# Substitutions in a minibinder against a Paenibacillus LytTR domain protein

The target is a LytTR family transcriptional regulator DNA-binding domain-containing protein from Paenibacillus; the sequence may represent a single domain. Its binding site combines strands, adjoining loops and one face of a helix. The binder is a helical minibinder of 64 residues.

Target: MKIPAFKKNSKNDEVTWVDVETDLLILTIRSGDLVIETEDGTFELPNSLDEWAAVLEPYGFERSDRNCIVKLDRIVHHDEEVKLIYFDEKADSKRLSATVSNKRWGRIKEFLKLRRQRD

Starting binder: MLTEEEEEEELKKREKFLISIIKILQKQKKKLEKYGKEEAVKELEEIIKETREMLKEVRRERRQ

The predicted pose of the binder on its target:
Amino acid sequence: MKIPAFKKNSKNDEVTWVDVETDLLILTIRSGDLVIETEDGTFELPNSLDEWAAVLEPYGFERSDRNCIVKLDRIVHHDEEVKLIYFDEKADSKRLSATVSNKRWGRIKEFLKLRRQRD
Amino acid sequence: MLTEEEEEEELKKREKFLISIIKILQKQKKKLEKYGKEEAVKELEEIIKETREMLKEVRRERRQ
């Protein structure tokens, strides 16, 4: 499913089509705005995080924190000490990282364990 | 294999999903219209139309 989005910090004149299955990694709330991350950049969407959570679940998205939803299958690294997950190989991009709440950490770890055993 | 009960539950989930998608896409369409993005509006209208056809098919299957 492809959705239209406006690139953050550009004029609202440029529409980018984002593929939910291949491109979308992270959705977060920042200052009341819904912000999404892909490998290619940062975009804004209308609608609430809860509205997106309801439709993104079949695409393998799960809430990692109160204000954050992530694509589980695209997680590359995790850091249990600070409860962060990373979507880049170097695990050094703040933009391509997400927080995980304490109550959700166990679920995320179990997913990653099962994925590794499947592979 | 799925039982009849499991198949009905999957159809219910699929119907709810399609309704929610249409609501989201309609709000995106309004934003694109506000910003005068006519080509993107046309593309989104086709996606909404296709999604509505899927919803009709699910509703038909549930009645059988």
């Amino acid at each position: 499913m492809k959705i239209p989005a406006f690139k953050k910090n550009s004029k609202n004149d440029e529409v980018t089509w984002v593929d939910v299955e291949t491109d979308l990694l992270i959705l977060t709330i920042r200052s009341g705005d819904l912000v999404i991350e892909t490998e290619d950049g940062t975009f804004e969407l209308p609608n609430s995080l809860d509205e997106w959570a309801a439709v993104l679940e079949p695409y393998g998205f799960e809430r990692s924190d109160r204000n954050c939803i992530v694509k589980l299958d695209r997680i590359v690294h995790h850091d249990e000490e600070v409860k962060l997950i990373y979507f880049d190989e170097k695990a050094d991009s703040k933009r391509l990282s997400a927080t995980v709440s304490n109550k959700r950490w166990g679920r995320i770890k179990e997913f990653l364990k099962l994925r590794r055993q499947r592979d | 294999m799925l039982t009849e009960e499991e198949e009905e539950e999957e159809l219910k989930k699929r119907e709810k999903f399609l309704i929610s998608i249409i609501k989201i896409l309609q709000k995106q369409k309004k934003k694109l219209e506000k910003y005068g993005k006519e080509e993107a509006v046309k593309e989104l209208e086709e996606i909404i139309k296709e999604t509505r056809e899927m919803l009709k098919e699910v509703r038909r299957e549930r009645r059988q």

All structures and binding effects described here come from computation rather than experiment. Each trial is compared with the parent sequence, the best design up to that point. Substituted residues belong to the binder, and their partners to the target.

## Lys37→Tyr/Ile47→Trp

Lys37, in the loop between the binder's helices, touches target Phe6 and Val15 and holds Asp13 through a salt bridge and a backbone hydrogen bond. Ile47, in helix 2, meets target Trp17. Predicted affinity decreases sharply. No reliable binding arrangement emerges; lost charge or added bulk could be responsible.

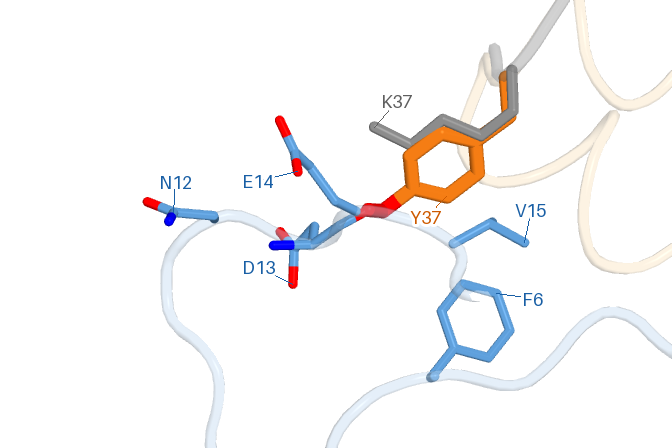
Lys37→Tyr near target Phe6, Asp13 and Val15, with the old side chain gray, the new one orange and target residues blue. Each close-up shows one of several predicted models, with close polar atoms joined by dashes; only those that persist from model to model count as bonds in the text.

## Tyr35→Gln

Tyr35, late in helix 1, rests against target Phe6. Glutamine brings a large predicted loss. The binder cannot be placed with confidence, suggesting that the pairing of aromatic rings matters.

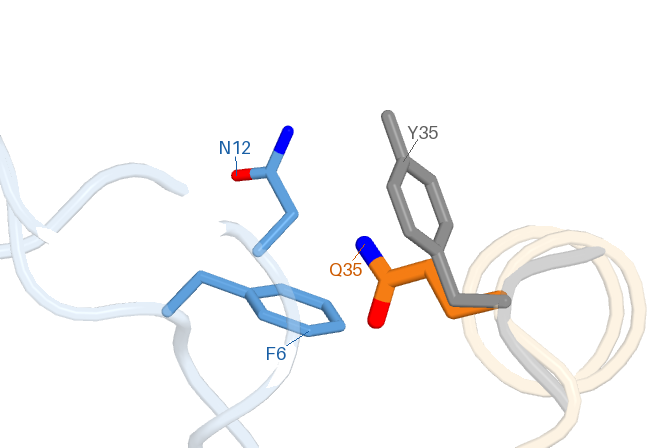
Tyr35→Gln, overlaid on the earlier pose, near target Phe6 and Asn12.

## Ile21→Val/Lys37→Asn

Ile21, in helix 1, touches target Met1 and Val55, while Lys37 spans Phe6, Asp13 and Val15. Predicted affinity falls steeply. Val21 keeps both partners, but Asn37 retains only the backbone hydrogen bond to Asp13, and binder Leu32 loses Val15. The contacts point toward position 37, although the substitutions are not separated.

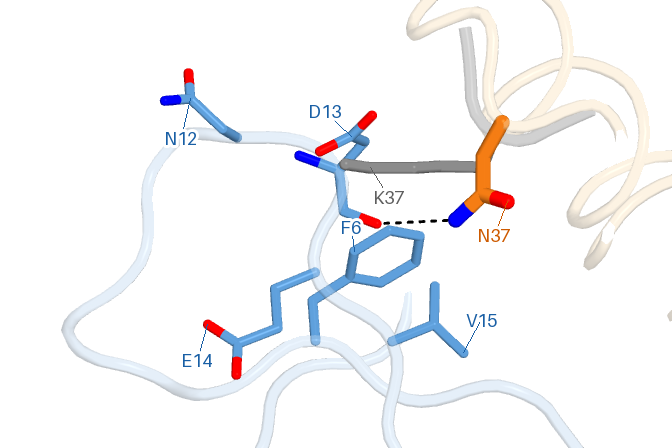
Lys37→Asn near target Phe6, Asp13 and Val15.

## Tyr35→Trp

A larger aromatic residue replaces the tyrosine beside target Phe6. The predicted loss is large, and the model finds no dependable pose. Aromatic character alone is apparently insufficient; ring shape or the tyrosine hydroxyl may also count.

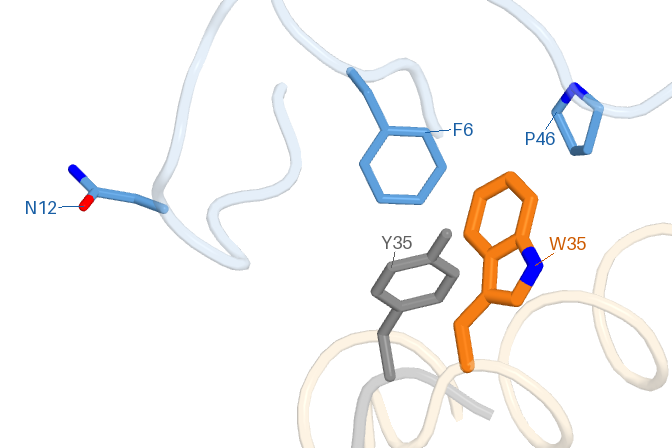
Tyr35→Trp near target Phe6, Asn12 and Pro46.

## Ile24→Asn/Tyr35→His

Ile24, in helix 1, lies against target Asn47, Glu51, Trp52 and Val55, and Tyr35 against Phe6. Predicted affinity again decreases greatly, with the binder's placement uncertain. Burying a polar amide beside Trp52 and Val55 could be costly, but so could replacing the tyrosine.

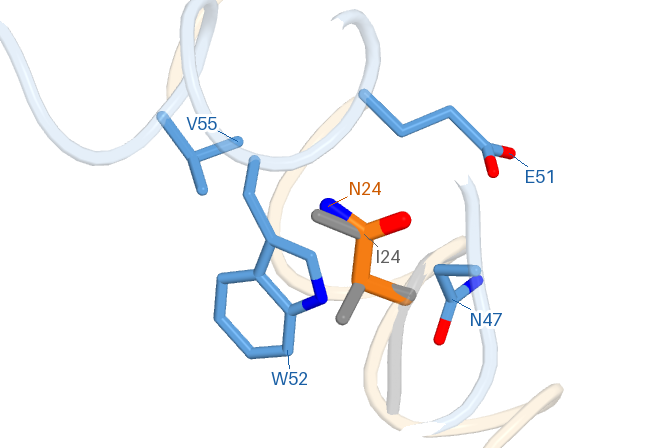
Ile24→Asn, overlaid on the earlier pose, near target Asn47, Glu51, Trp52 and Val55.

## Lys23→Glu/Leu32→Tyr

In helix 1, Lys23 only grazes target Asn47, whereas Leu32 nestles among Pro4, Phe6 and Val15. The pair produces a large predicted loss. The binder adopts a different pose, in which neither new residue has a stable partner. Tyrosine may be too large for the leucine's space, and glutamate may be repelled by target Glu51.

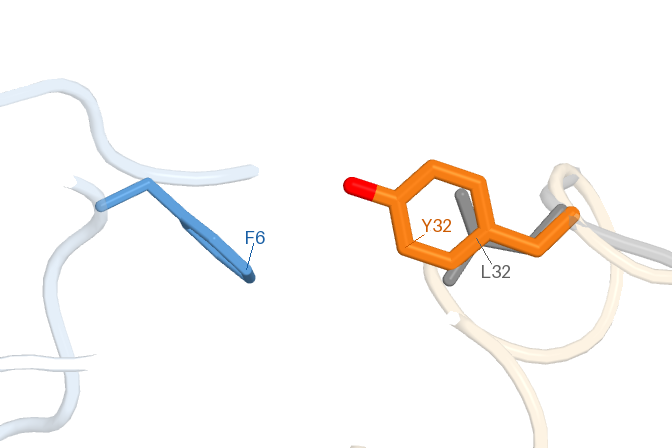
Leu32→Tyr near target Phe6, with the old binder overlaid on the new pose.

## Ile24→Val/Gln28→Ile

Ile24 contacts target Asn47, Glu51, Trp52 and Val55. One turn along, Gln28 touches Pro4 and Pro46 and hydrogen-bonds to the Pro4 backbone. Predicted affinity increases, and both substitutions enter the parent sequence. Val24 keeps its partners and adds a hydrogen bond from its backbone to Asn47. Ile28 gives up glutamine's hydrogen bond but reaches Leu45 as well as both prolines. A nonpolar side chain plausibly suits this hydrophobic patch better, though neither substitution can be credited alone.

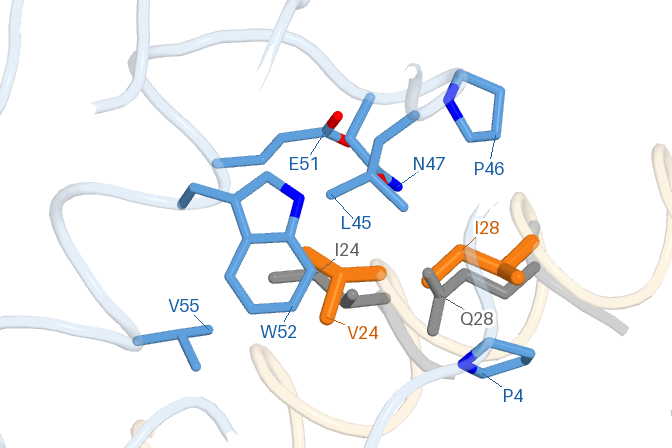
Ile24→Val/Gln28→Ile near target Pro4, Leu45, Pro46, Asn47 and Trp52.

## Lys27→Gly

In the new parent sequence, Lys27 of helix 1 touches target Asn47 and forms a salt bridge with Glu51. The result is a predicted gain, and glycine is carried forward. Gly27 only brushes Pro46 and Asn47, but binder Ile28 now reaches Ile3 and Trp52, and Lys23 lies against Glu51. Removing the side chain may let the helix settle deeper, outweighing the lost salt bridge and lost hydrogen bonds to Asn47 and Asn12.

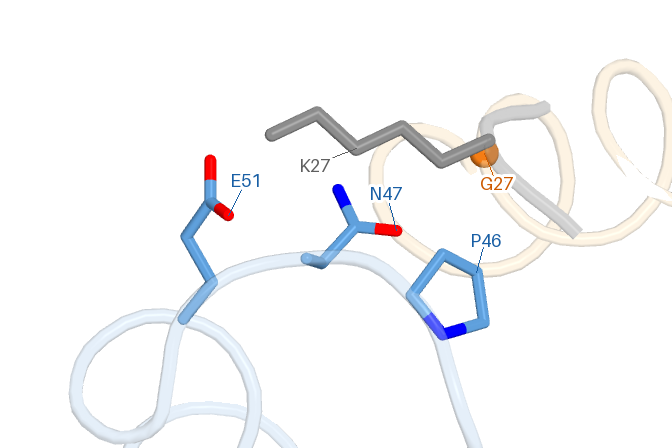
Lys27→Gly near target Pro46, Asn47 and Glu51.

## Phe17→Val

Phe17, in helix 1, covers target Val55 and Pro58. Predicted affinity is essentially unchanged, and the parent sequence stays. Val17 keeps only Pro58, while binder Ile21 picks up Met1. A large ring seems unnecessary at this end of the interface.

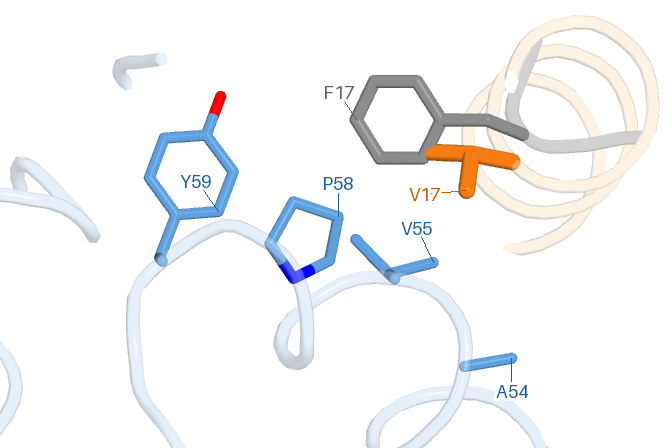
Phe17→Val near target Val55, Pro58 and Tyr59.

## Ile21→Trp/Lys23→His

Ile21 touches target Val55, and Lys23 now forms a salt bridge with Glu51. Predicted affinity decreases. Trp21 extends to Met1, Ile3, Trp52 and Tyr59, and His23 replaces the salt bridge with a hydrogen bond. The wider contacts do not explain the loss, although the bulky indole may fit with some strain.

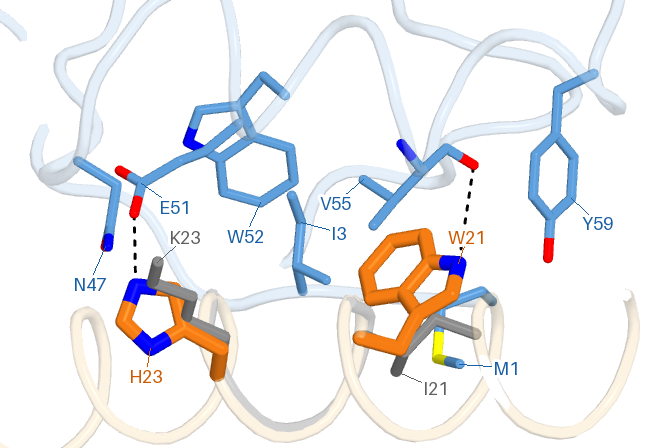
Ile21→Trp/Lys23→His near target Met1, Ile3, Glu51, Trp52, Val55 and Tyr59.

## Phe17→Pro

Proline replaces the ring that meets target Val55 and Pro58. A predicted loss follows. Pro17 makes no lasting contact and, lacking a backbone amide hydrogen, probably disturbs helix 1 in a way that valine does not.

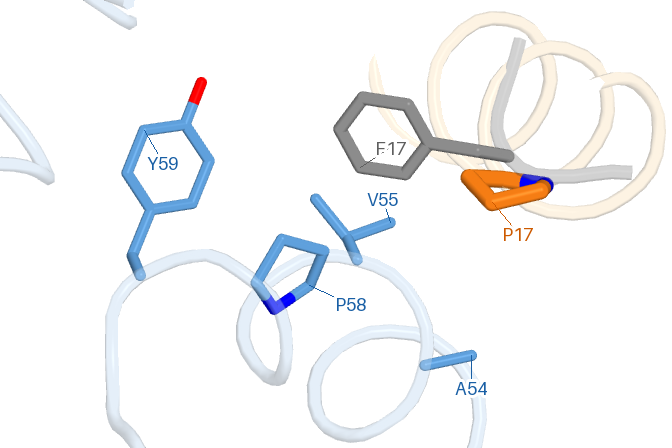
Phe17→Pro near target Val55, Pro58 and Tyr59.

## Ala40→Leu

Ala40, in helix 2, lies just within reach of target Trp17. Leucine leaves predicted affinity about level and is not kept. It contacts Val15 and Trp17, but binder Ile28 loses Leu45, Lys37 loses Phe6, and Tyr35 loses a hydrogen bond to Asn12 that the parent sequence now has. These changes may cancel out.

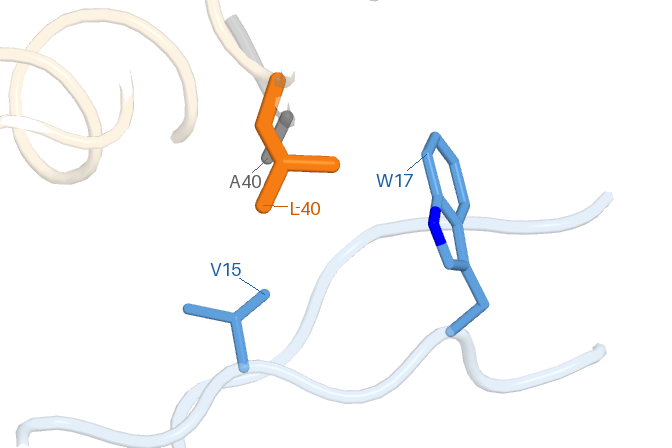
Ala40→Leu near target Val15 and Trp17.

## Phe17→Met/Lys31→Tyr

Phe17 meets target Val55 and Pro58. Lys31, in helix 1, touches Phe6 and forms a salt bridge with Glu44. The predicted effect is negligible, so the parent sequence stands. Met17 retains Pro58, and Tyr31 lies across Phe6, Leu45 and Pro46, perhaps making up for the salt bridge with nonpolar contact.

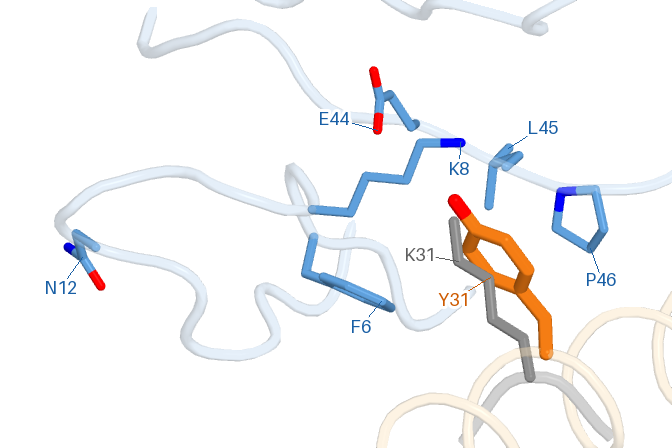
Lys31→Tyr near target Phe6, Glu44, Leu45 and Pro46.

## Val24→Ile/Lys37→His

Val24 sits against target Asn47, Glu51, Trp52 and Val55, and Lys37 against Phe6, Asp13 and Val15. Predicted affinity drops markedly. Ile24 has the same partners as valine. His37 touches Asp13 and Val15 and hydrogen-bonds to the Asn12 backbone, but lacks the salt bridge, and both it and binder Tyr35 lose Phe6. Binder Lys23 also parts from Glu51. Disruption around the loop is a likely cause, though extra bulk at position 24 may contribute.

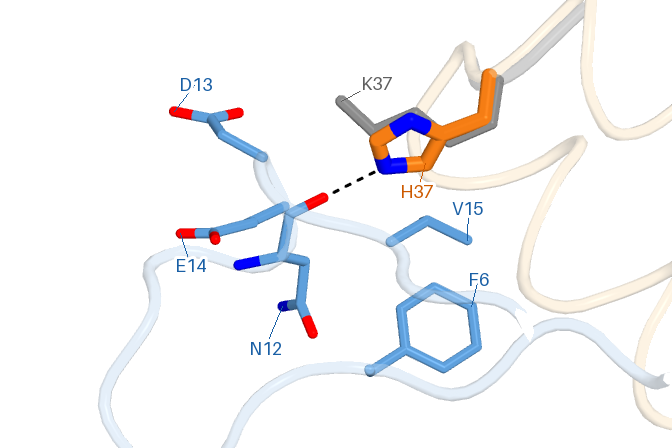
Lys37→His near target Phe6, Asn12, Asp13 and Val15.

## Lys37→Arg

This substitution preserves the positive charge of the lysine that engages target Phe6, Asp13 and Val15. Predicted affinity decreases. Arg37 hydrogen-bonds to the Asn12 and Asp13 backbones but makes neither the salt bridge nor the nonpolar contacts. The site appears to need lysine's slender shape, and charge alone does not suffice.

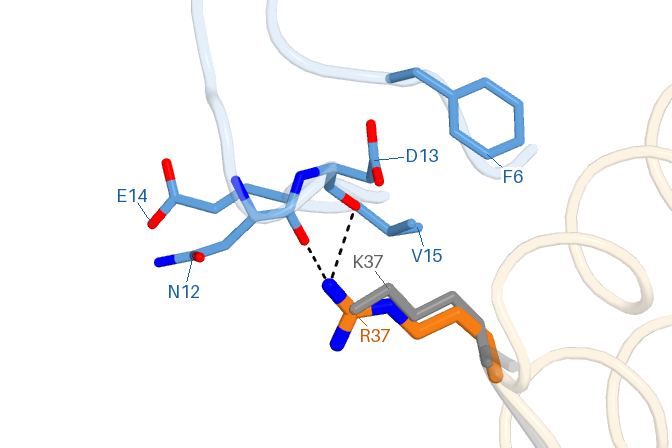
Lys37→Arg near target Phe6, Asn12, Asp13 and Val15.

## Lys23→Val

Lys23 lies along target Glu51 and pairs with its charge. There is no appreciable predicted change, and lysine remains. Val23 only skims Asn47 and Glu51, so this salt bridge seems dispensable. The bridge from binder Lys37 to Asp13 also disappears, hinting that the value of Lys37 lies partly in its other contacts.

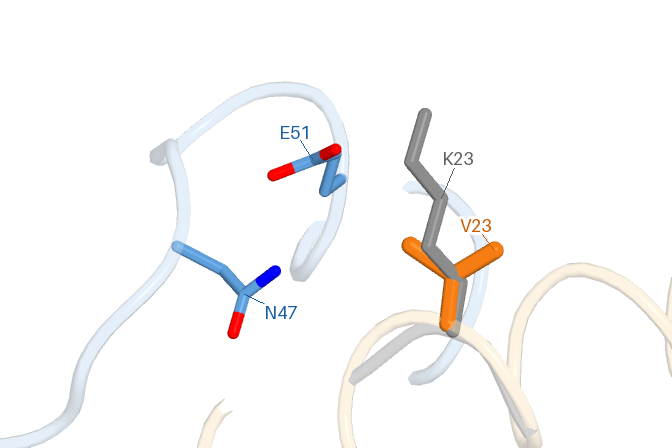
Lys23→Val near target Asn47 and Glu51.

## Lys31→Trp/Leu32→Ile

Lys31 engages target Phe6 and Glu44, and Leu32 contacts Pro4, Phe6 and Val15. Together the substitutions give a predicted loss. Trp31 spreads over Phe6, Lys11, Glu44, Leu45 and Pro46 without a salt bridge, Ile32 misses Val15, and binder Tyr35 loses Asn12. Either the large ring or isoleucine's different branching could upset the fit.

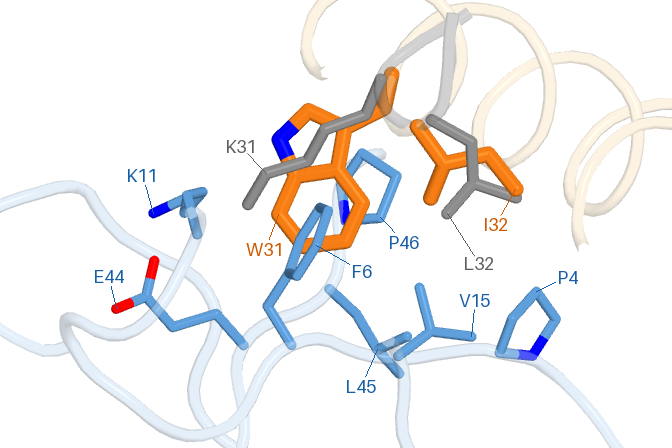
Lys31→Trp/Leu32→Ile near target Pro4, Phe6, Val15, Glu44 and Pro46.

## Ile28→Asn

Ile28 is surrounded by target Ile3, Pro4, Leu45, Pro46 and Trp52. Predicted affinity decreases sharply, and no trustworthy pose remains. A short polar side chain probably leaves this hydrophobic pocket underfilled and its own amide poorly satisfied.

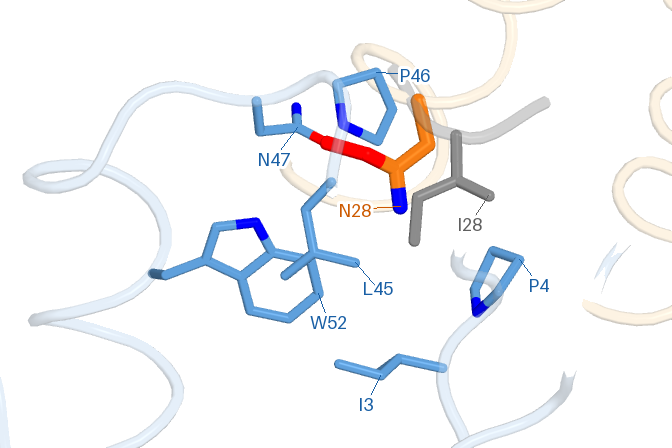
Ile28→Asn near target Ile3, Pro4, Leu45, Pro46 and Trp52.

## The resulting design

The best design carries Ile24→Val/Lys27→Gly/Gln28→Ile. Its predicted affinity is far higher than that of the starting binder, and its interface is modelled with confidence.

Final binder: MLTEEEEEEELKKREKFLISIIKVLQGIKKKLEKYGKEEAVKELEEIIKETREMLKEVRRERRQ

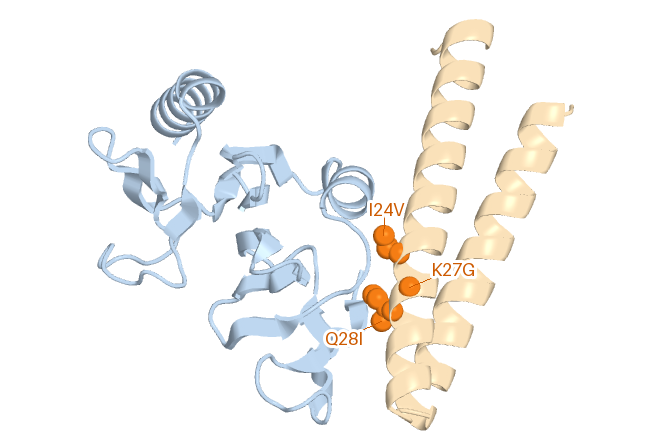
The final complex, with the target pale blue, the binder pale orange and side chains that differ from the start as orange spheres.

## What the predictions favor

The predictions favor a compact hydrophobic core on binder helix 1: valine at 24 against target Trp52 and Val55, isoleucine at 28 among Ile3, Pro4, Leu45, Pro46 and Trp52, and glycine at 27, which seems to allow a close approach. Further along, they favor Leu32, Tyr35 and Lys37 around target Phe6, with the lysine also reaching Asp13 and Val15. Every variant altering one of these three loses predicted affinity, although position 32 is never changed alone.

Binder positions 17, 23, 31 and 40 tolerate some other side chains, and the salt bridges to target Glu44 and Glu51 appear optional. The predictions argue against polar residues in the core, proline within helix 1, and even conservative replacements of Tyr35 or Lys37. Enlarging side chains to touch more of the target brings no predicted gain in these trials.